The target is a lysozyme inhibitor LprI family protein from Gammaproteobacteria, possibly a single domain of it.

Target sequence: MRNIVILITFLSFQSMADVKDEDCFNKQYLPEINNCFNNKLSINRGNLEKEYKKLETYLSNSQDHKKYLEDIIKNKQEWEKVTNDFCKLESYFVEEKTITHKIQFNQCMDRKIKHQILEVTNLYGIVSSMM

Starting minibinder sequence: MSEERIEQYKKDVDELISSAKGLDEEKKKKIKEYAKNVLEAIVKAKSEEEAKYAIEVLKDKVSNPKFRSFLFSYLNKRRKEILKEKS

All structures and binding outcomes here are computed predictions, and none comes from an experiment.

## Mutant 1: glutamine 8 to aspartate

The first substitution is glutamine 8 to aspartate, in helix 1 of the binder, where the glutamine rests against the target's Tyr29. Checked in silico, it looks like a downgrade from the starting design, which remains the current lead. No reliable pose emerges. A short, charged side chain is probably a poorer cover for an aromatic ring.

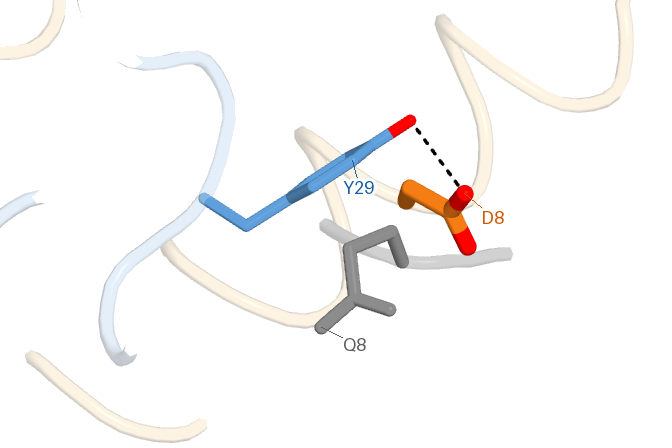
Glutamine 8 to aspartate beside target Tyr29, with the old side chain in gray, the new one in orange and target residues in blue. Dashes in these pictures mark polar contacts in a single prediction; some don't hold up in repeat predictions, and the text doesn't count them.

## Mutant 2: tyrosine 74 to leucine

Tyr74, in the binder's helix 4, lies against the target's Phe25 and Ile33. Should tyrosine 74 to leucine be adopted, the target is expected to be held more weakly, so the lead keeps its tyrosine. The mutant cannot be placed with confidence. Leucine is hydrophobic but smaller, which suggests that this patch needs the reach and flat face of a ring.

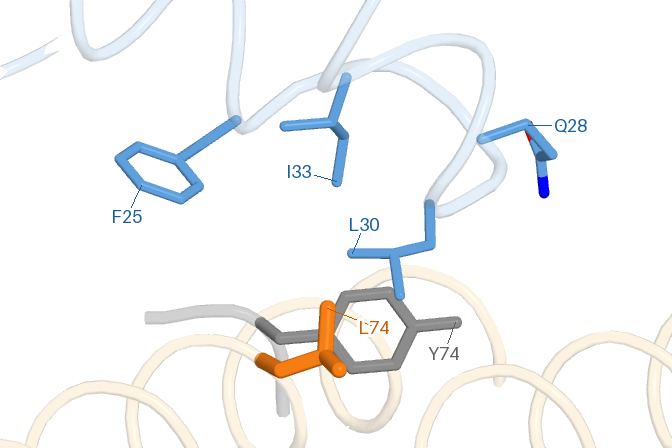
Tyrosine 74 to leucine, with target Phe25, Gln28, Leu30 and Ile33.

## Mutant 3: glutamate 15 to glutamine, lysine 21 to tyrosine

The binder's Glu15, in helix 1, touches target Leu30 and Ile99. Its loop residue Lys21 runs along the target loop from Tyr92 to Glu95, hydrogen bonding to the backbone of Tyr92 and pairing main chains with Phe93. When it comes to glutamate 15 to glutamine plus lysine 21 to tyrosine, predicted binding gets worse, and neither is kept. The pose is uncertain. Losing lysine's flexible hydrogen bond donor may matter, but this mutant cannot separate the two substitutions.

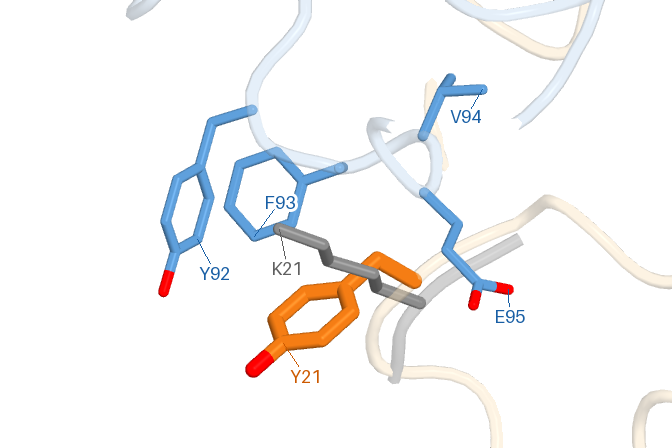
Lysine 21 to tyrosine, with target Tyr92, Phe93, Val94 and Glu95.

## Mutant 4: aspartate 12 to methionine, arginine 78 to aspartate

Asp12, in binder helix 1, contacts target Leu30 and hydrogen bonds to its backbone. Arg78, in binder helix 4, bonds to the backbone of target Phe25 and Lys27 and leans on Gln28. Together, aspartate 12 to methionine and arginine 78 to aspartate reduce predicted affinity, and the lead is unchanged. No dependable complex is modelled. Either could be responsible: methionine is a poor partner for a backbone NH, and aspartate cannot donate hydrogen bonds to carbonyls.

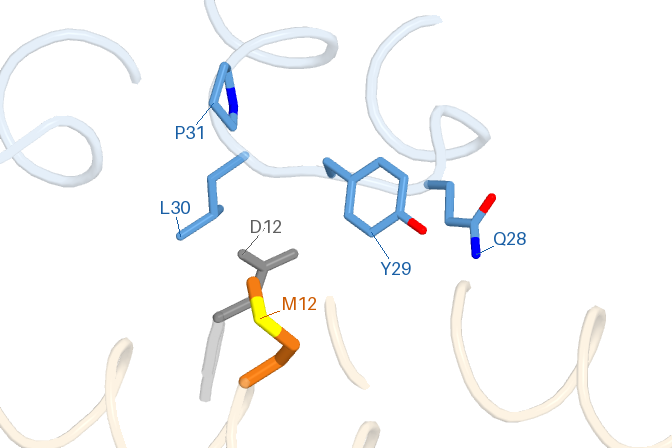
Aspartate 12 to methionine, with target Gln28, Tyr29, Leu30 and Pro31.

## Mutant 5: glutamate 81 to aspartate

Glu81, in binder helix 4, only grazes the target's Gln28. According to the prediction, the glutamate 81 to aspartate mutant binds better than the current lead, and replaces it. The aspartate also just brushes Gln28, so its own contacts do not explain the gain. Elsewhere, binder Tyr74 picks up a hydrogen bond to the Gln28 backbone, which may reflect a small shift in how the helix sits.

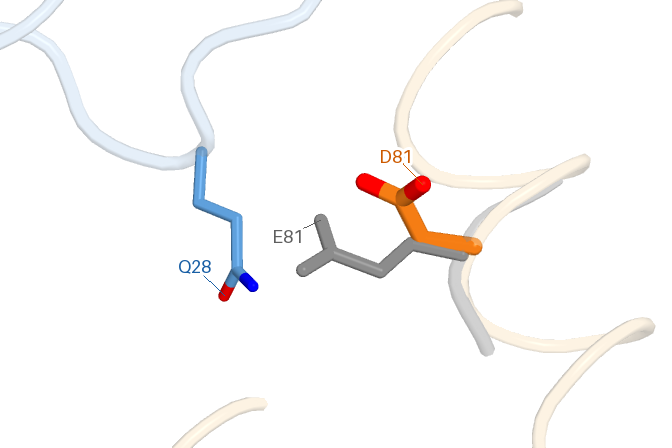
Glutamate 81 to aspartate, with target Gln28.

## Mutant 6: tyrosine 9 to aspartate

Tyr9, in binder helix 1, hydrogen bonds to target Gln28 and sits against Tyr29. Checked in silico, tyrosine 9 to aspartate looks like a major downgrade, and it is dropped. The prediction settles on no trustworthy pose. The likely cost is the loss of a large ring against this target loop, with a charge left in its place.

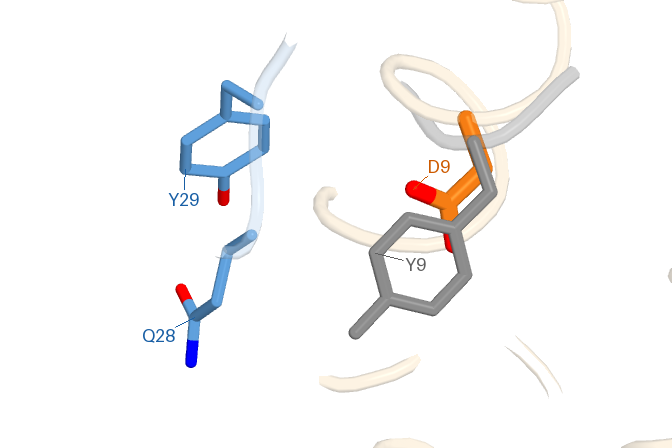
Tyrosine 9 to aspartate, with target Gln28 and Tyr29.

## Mutant 7: lysine 77 to glycine, arginine 78 to lysine

Both positions are in binder helix 4. Lys77 forms a salt bridge with target Asp23, hydrogen bonds to Asn26 and touches Phe25. Arg78 now bonds to the backbone of target Phe25, Lys27 and Gln28, and also leans on Gln28. Should lysine 77 to glycine and arginine 78 to lysine be adopted, the target is predicted to be held much more tightly. This mutant becomes the current lead.

Gly77 hardly reaches Phe25 and Asn26, while Lys78 keeps the backbone bonds to Lys27 and Gln28. Binder Tyr74 gains contact with target Leu30, Tyr9 loses its hydrogen bond to Gln28, and Glu15 slips away from Leu30 and Ile99. With so much lost, the contacts give no simple explanation. Smaller side chains may let helix 4 settle more comfortably, but neither substitution can be credited alone.

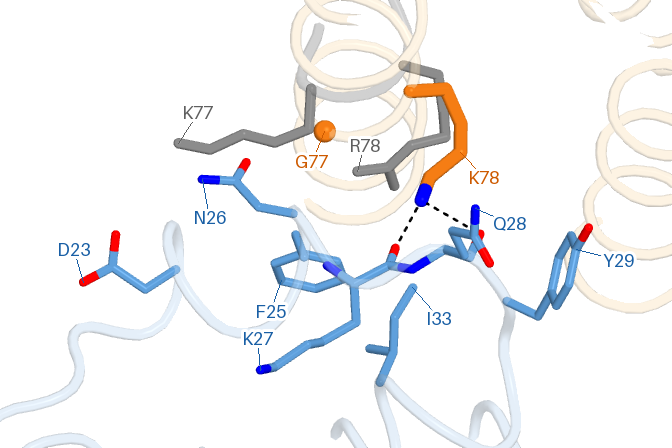
Lysine 77 to glycine and arginine 78 to lysine, with target Asp23, Phe25 through Tyr29, and Ile33.

## Mutant 8: tyrosine 9 to serine

In the current lead, binder Tyr9 lies against target Gln28 and Tyr29 without a hydrogen bond. When it comes to tyrosine 9 to serine, modelled binding gets much worse, and the tyrosine stays. Serine scarcely reaches Gln28 and loses Tyr29, although binder Arg5 comes into contact with Gln28. Since small residues fare badly here whether charged or neutral, the ring's bulk is probably what counts.

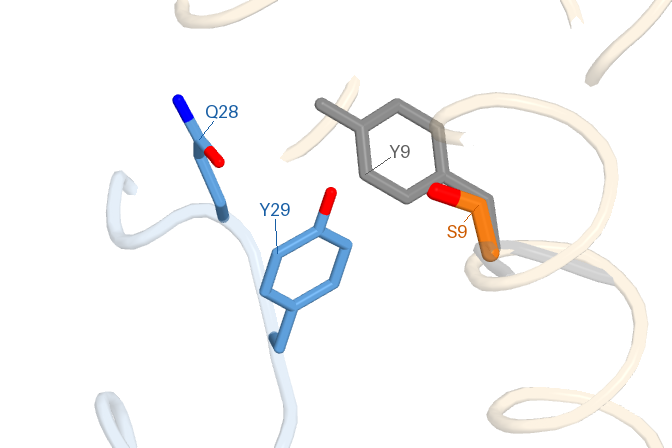
Tyrosine 9 to serine, with target Gln28 and Tyr29.

## Mutant 9: glutamate 15 to aspartate

Binder Glu15 now makes only glancing contact with target Leu30 and Ile99. The glutamate 15 to aspartate substitution is about neutral for predicted affinity, and is not carried forward. The shorter aspartate has no lasting contact with the target. The position appears to sit at the rim of the interface, where there is little to lose.

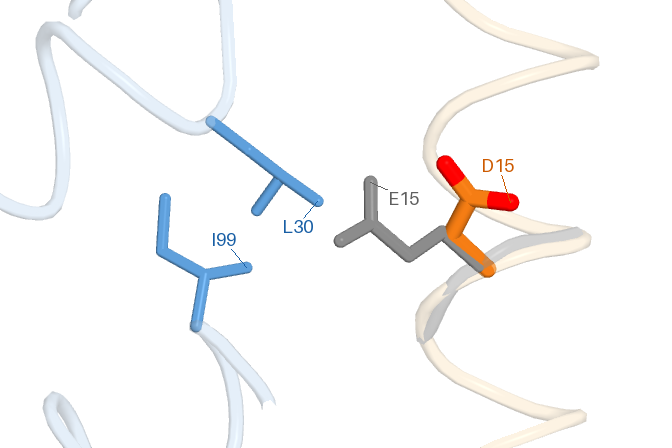
Glutamate 15 to aspartate, with target Leu30 and Ile99.

## Mutant 10: leucine 16 to tyrosine

Leu16, in binder helix 1, lightly touches target Thr100 in the current lead. According to the prediction, the leucine 16 to tyrosine mutant binds far worse, so leucine is retained. Yet the tyrosine presses against Thr100 and hydrogen bonds to target Gln104, and binder Arg5 gains contact with Gln28. These additions do not account for the result. The larger ring may crowd the interface or disturb the binder's own helix packing.

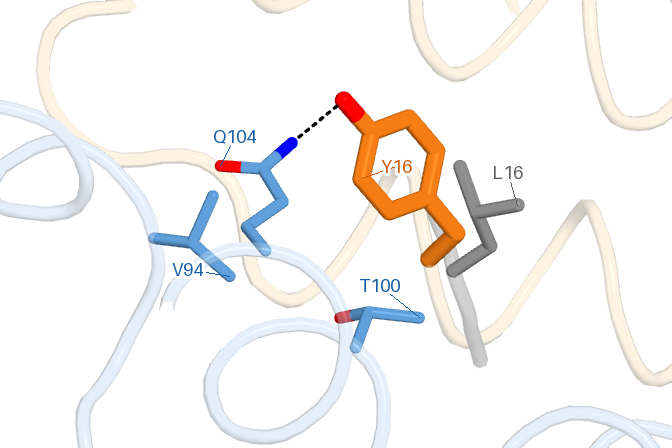
Leucine 16 to tyrosine, with target Val94, Thr100 and Gln104.

## Mutant 11: lysine 78 to isoleucine

The binder's Lys78 hydrogen bonds to the backbone of target Lys27 and Gln28. Checked in silico, lysine 78 to isoleucine looks like a steep downgrade, and the lead stands. Isoleucine only skims Gln28, and both bonds disappear, though binder Tyr74 regains contact with target Phe25. The exposed carbonyls of this loop apparently need a long, positively charged donor, which lysine and arginine both supply.

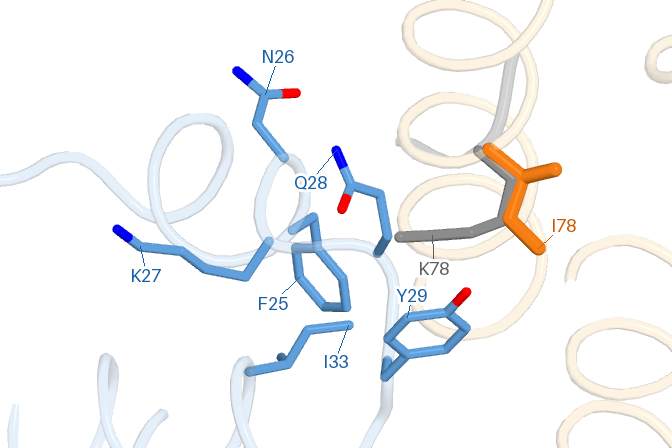
Lysine 78 to isoleucine, with target Phe25 through Tyr29, and Ile33.

## Mutant 12: lysine 21 to leucine, lysine 66 to histidine

Binder Lys21 bonds to the backbone of target Tyr92, pairs main chains with Phe93 and lies along Phe93, Val94 and Glu95. Lys66, in binder helix 4, forms a salt bridge with target Glu90, close to the like-charged Arg111. Should lysine 21 to leucine and lysine 66 to histidine be adopted, the predicted hold on the target will be weaker. Both lysines stay.

Leu21 preserves the packing and main-chain pairing but loses the bond to Tyr92. His66 still touches Glu90 and avoids the like-charge pairing, but gives up the salt bridge. Either lost polar interaction could explain the decline.

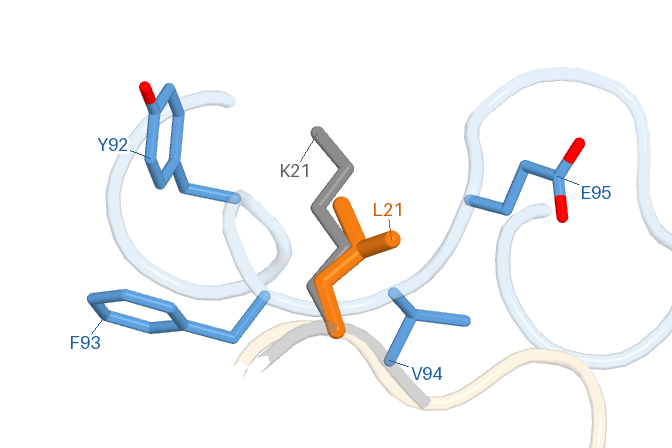
Lysine 21 to leucine, with target Tyr92, Phe93, Val94 and Glu95.

## Mutant 13: glutamine 8 to leucine, tyrosine 9 to glutamate

In binder helix 1, Gln8 and Tyr9 both contact target Tyr29, and Tyr9 also contacts Gln28. When it comes to glutamine 8 to leucine with tyrosine 9 to glutamate, computed binding gets worse, and the pair is set aside. Both new residues touch Tyr29, but position 9 loses Gln28, which binder Arg5 now contacts. Given the other results at position 9, the missing ring is the likelier cause, though the leucine is never tested alone.

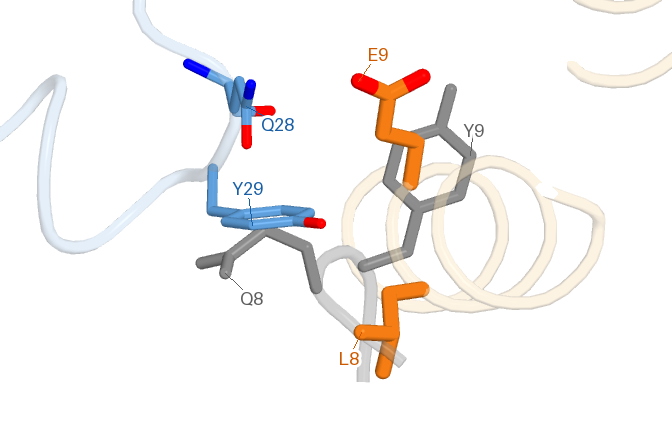
Glutamine 8 to leucine and tyrosine 9 to glutamate, with target Gln28 and Tyr29.

## Mutant 14: tyrosine 74 to arginine

Binder Tyr74 sits against target Leu30 and Ile33 in the current lead. The tyrosine 74 to arginine substitution sharply reduces predicted affinity and is not kept. The model finds no convincing pose. Arginine has the length that leucine lacks, but would bring a charge to a hydrophobic patch. Together, the two mutants suggest a need for something both large and mostly nonpolar.

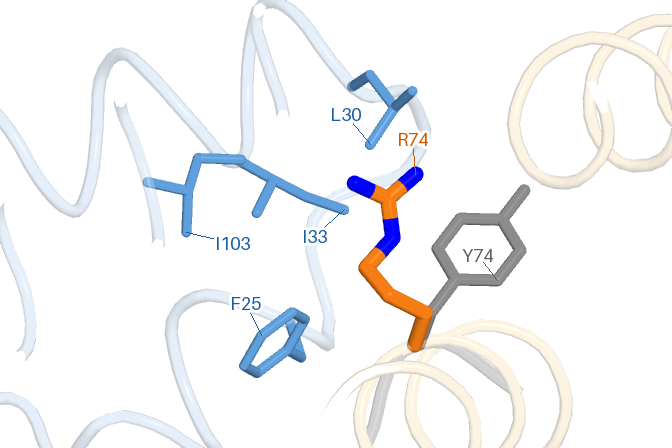
Tyrosine 74 to arginine, laid onto the earlier design's pose, with target Phe25, Leu30, Ile33 and Ile103.

## Mutant 15: glutamate 15 to glutamine

This substitution returns on its own, with binder Glu15 just brushing target Leu30 and Ile99. According to the prediction, the glutamate 15 to glutamine mutant binds much like the current lead, which stays in place. Glutamine makes the same faint contacts, and binder Ser19 gains a hydrogen bond to target Thr100. Charge seems unimportant here. That points to the tyrosine at position 21 as the problem in mutant 3, although the lead has changed since then.

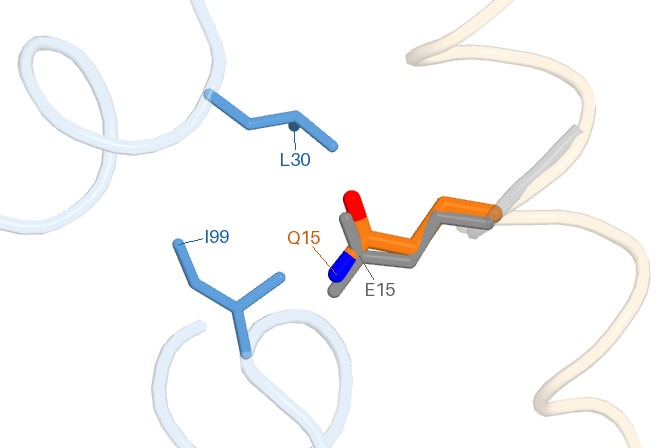
Glutamate 15 to glutamine, with target Leu30 and Ile99.

## Mutant 16: serine 19 to methionine

Ser19, in binder helix 1, sits against target Thr98 and forms a main-chain hydrogen bond with Glu95. Checked in silico, serine 19 to methionine looks like a severe downgrade, and the serine remains. The binder has no well-defined placement. Main-chain pairing requires a close approach, which a long side chain probably obstructs.

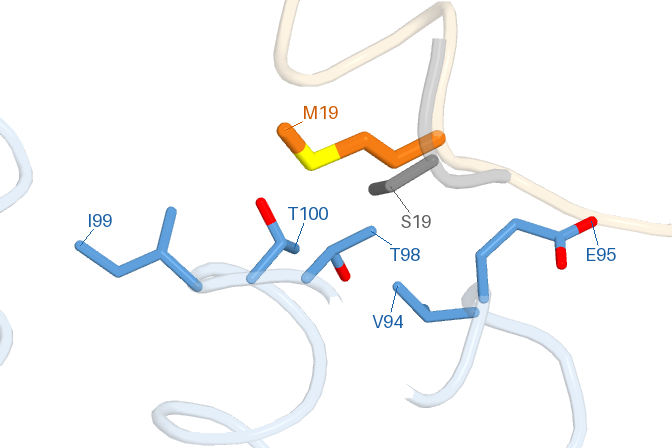
Serine 19 to methionine, with target Val94, Glu95, Thr98, Ile99 and Thr100.

## Mutant 17: aspartate 81 to isoleucine

Binder Asp81 is only just in contact with target Gln28. Should aspartate 81 to isoleucine be adopted, the target is expected to be held more tightly, and this mutant takes over as the current lead. Isoleucine packs against Gln28, and binder Tyr9 recovers its hydrogen bond to that residue. The branched, nonpolar side chain plausibly covers the glutamine better than either acid does.

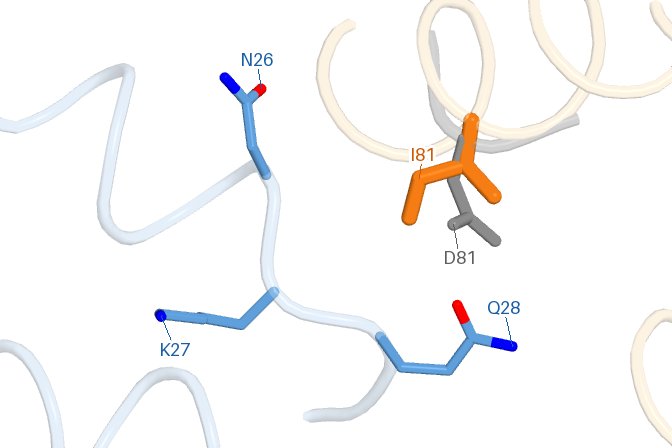
Aspartate 81 to isoleucine, with target Asn26, Lys27 and Gln28.

## The final design

Mutant 17 is the best design overall, with a confidently modelled interface and far better predicted binding than the start. It carries lysine 77 to glycine, arginine 78 to lysine and, by way of aspartate, glutamate 81 to isoleucine.

Final sequence: MSEERIEQYKKDVDELISSAKGLDEEKKKKIKEYAKNVLEAIVKAKSEEEAKYAIEVLKDKVSNPKFRSFLFSYLNGKRKIILKEKS

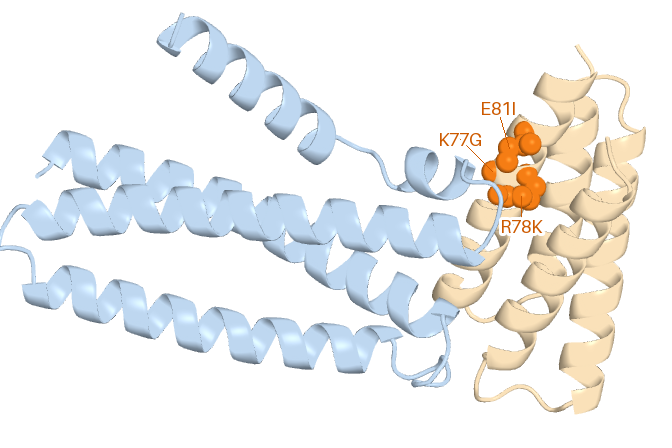
The final complex, with the target in pale blue, the binder in pale orange and the side chains that differ from the start as orange spheres.

## What the target wants

Around the target's Lys27 to Tyr29 loop, the predictions favor a large ring at binder position 9, a long cationic donor at 78 and a nonpolar side chain at 81. Lys78 bonds to the backbone of target Phe25, Lys27 and Gln28 in the final model, and does best alongside Gly77. Binder Arg5 and Gln8 add packing on Gln28 and Tyr29, while Asp12 bonds to the Leu30 backbone.

On the hydrophobic surface, they favor tyrosine at binder position 74, against target Leu30 and Ile33. Binder Phe70 covers target Phe25, Thr100, Ile103 and Gln104, and Ser73 touches Phe25, though neither is varied.

Near the target's Tyr92 to Glu95 loop, they favor a small residue at binder position 19. Lysines at 21 and 66, reaching the target's Tyr92 backbone and Glu90, also seem worth keeping, on the evidence of double mutants only.

The predictions argue against small or acidic residues at binder position 9, aspartate at 8, leucine or arginine at 74, isoleucine at 78, and extra bulk at 16 or 19. Position 15 tolerates conservative changes.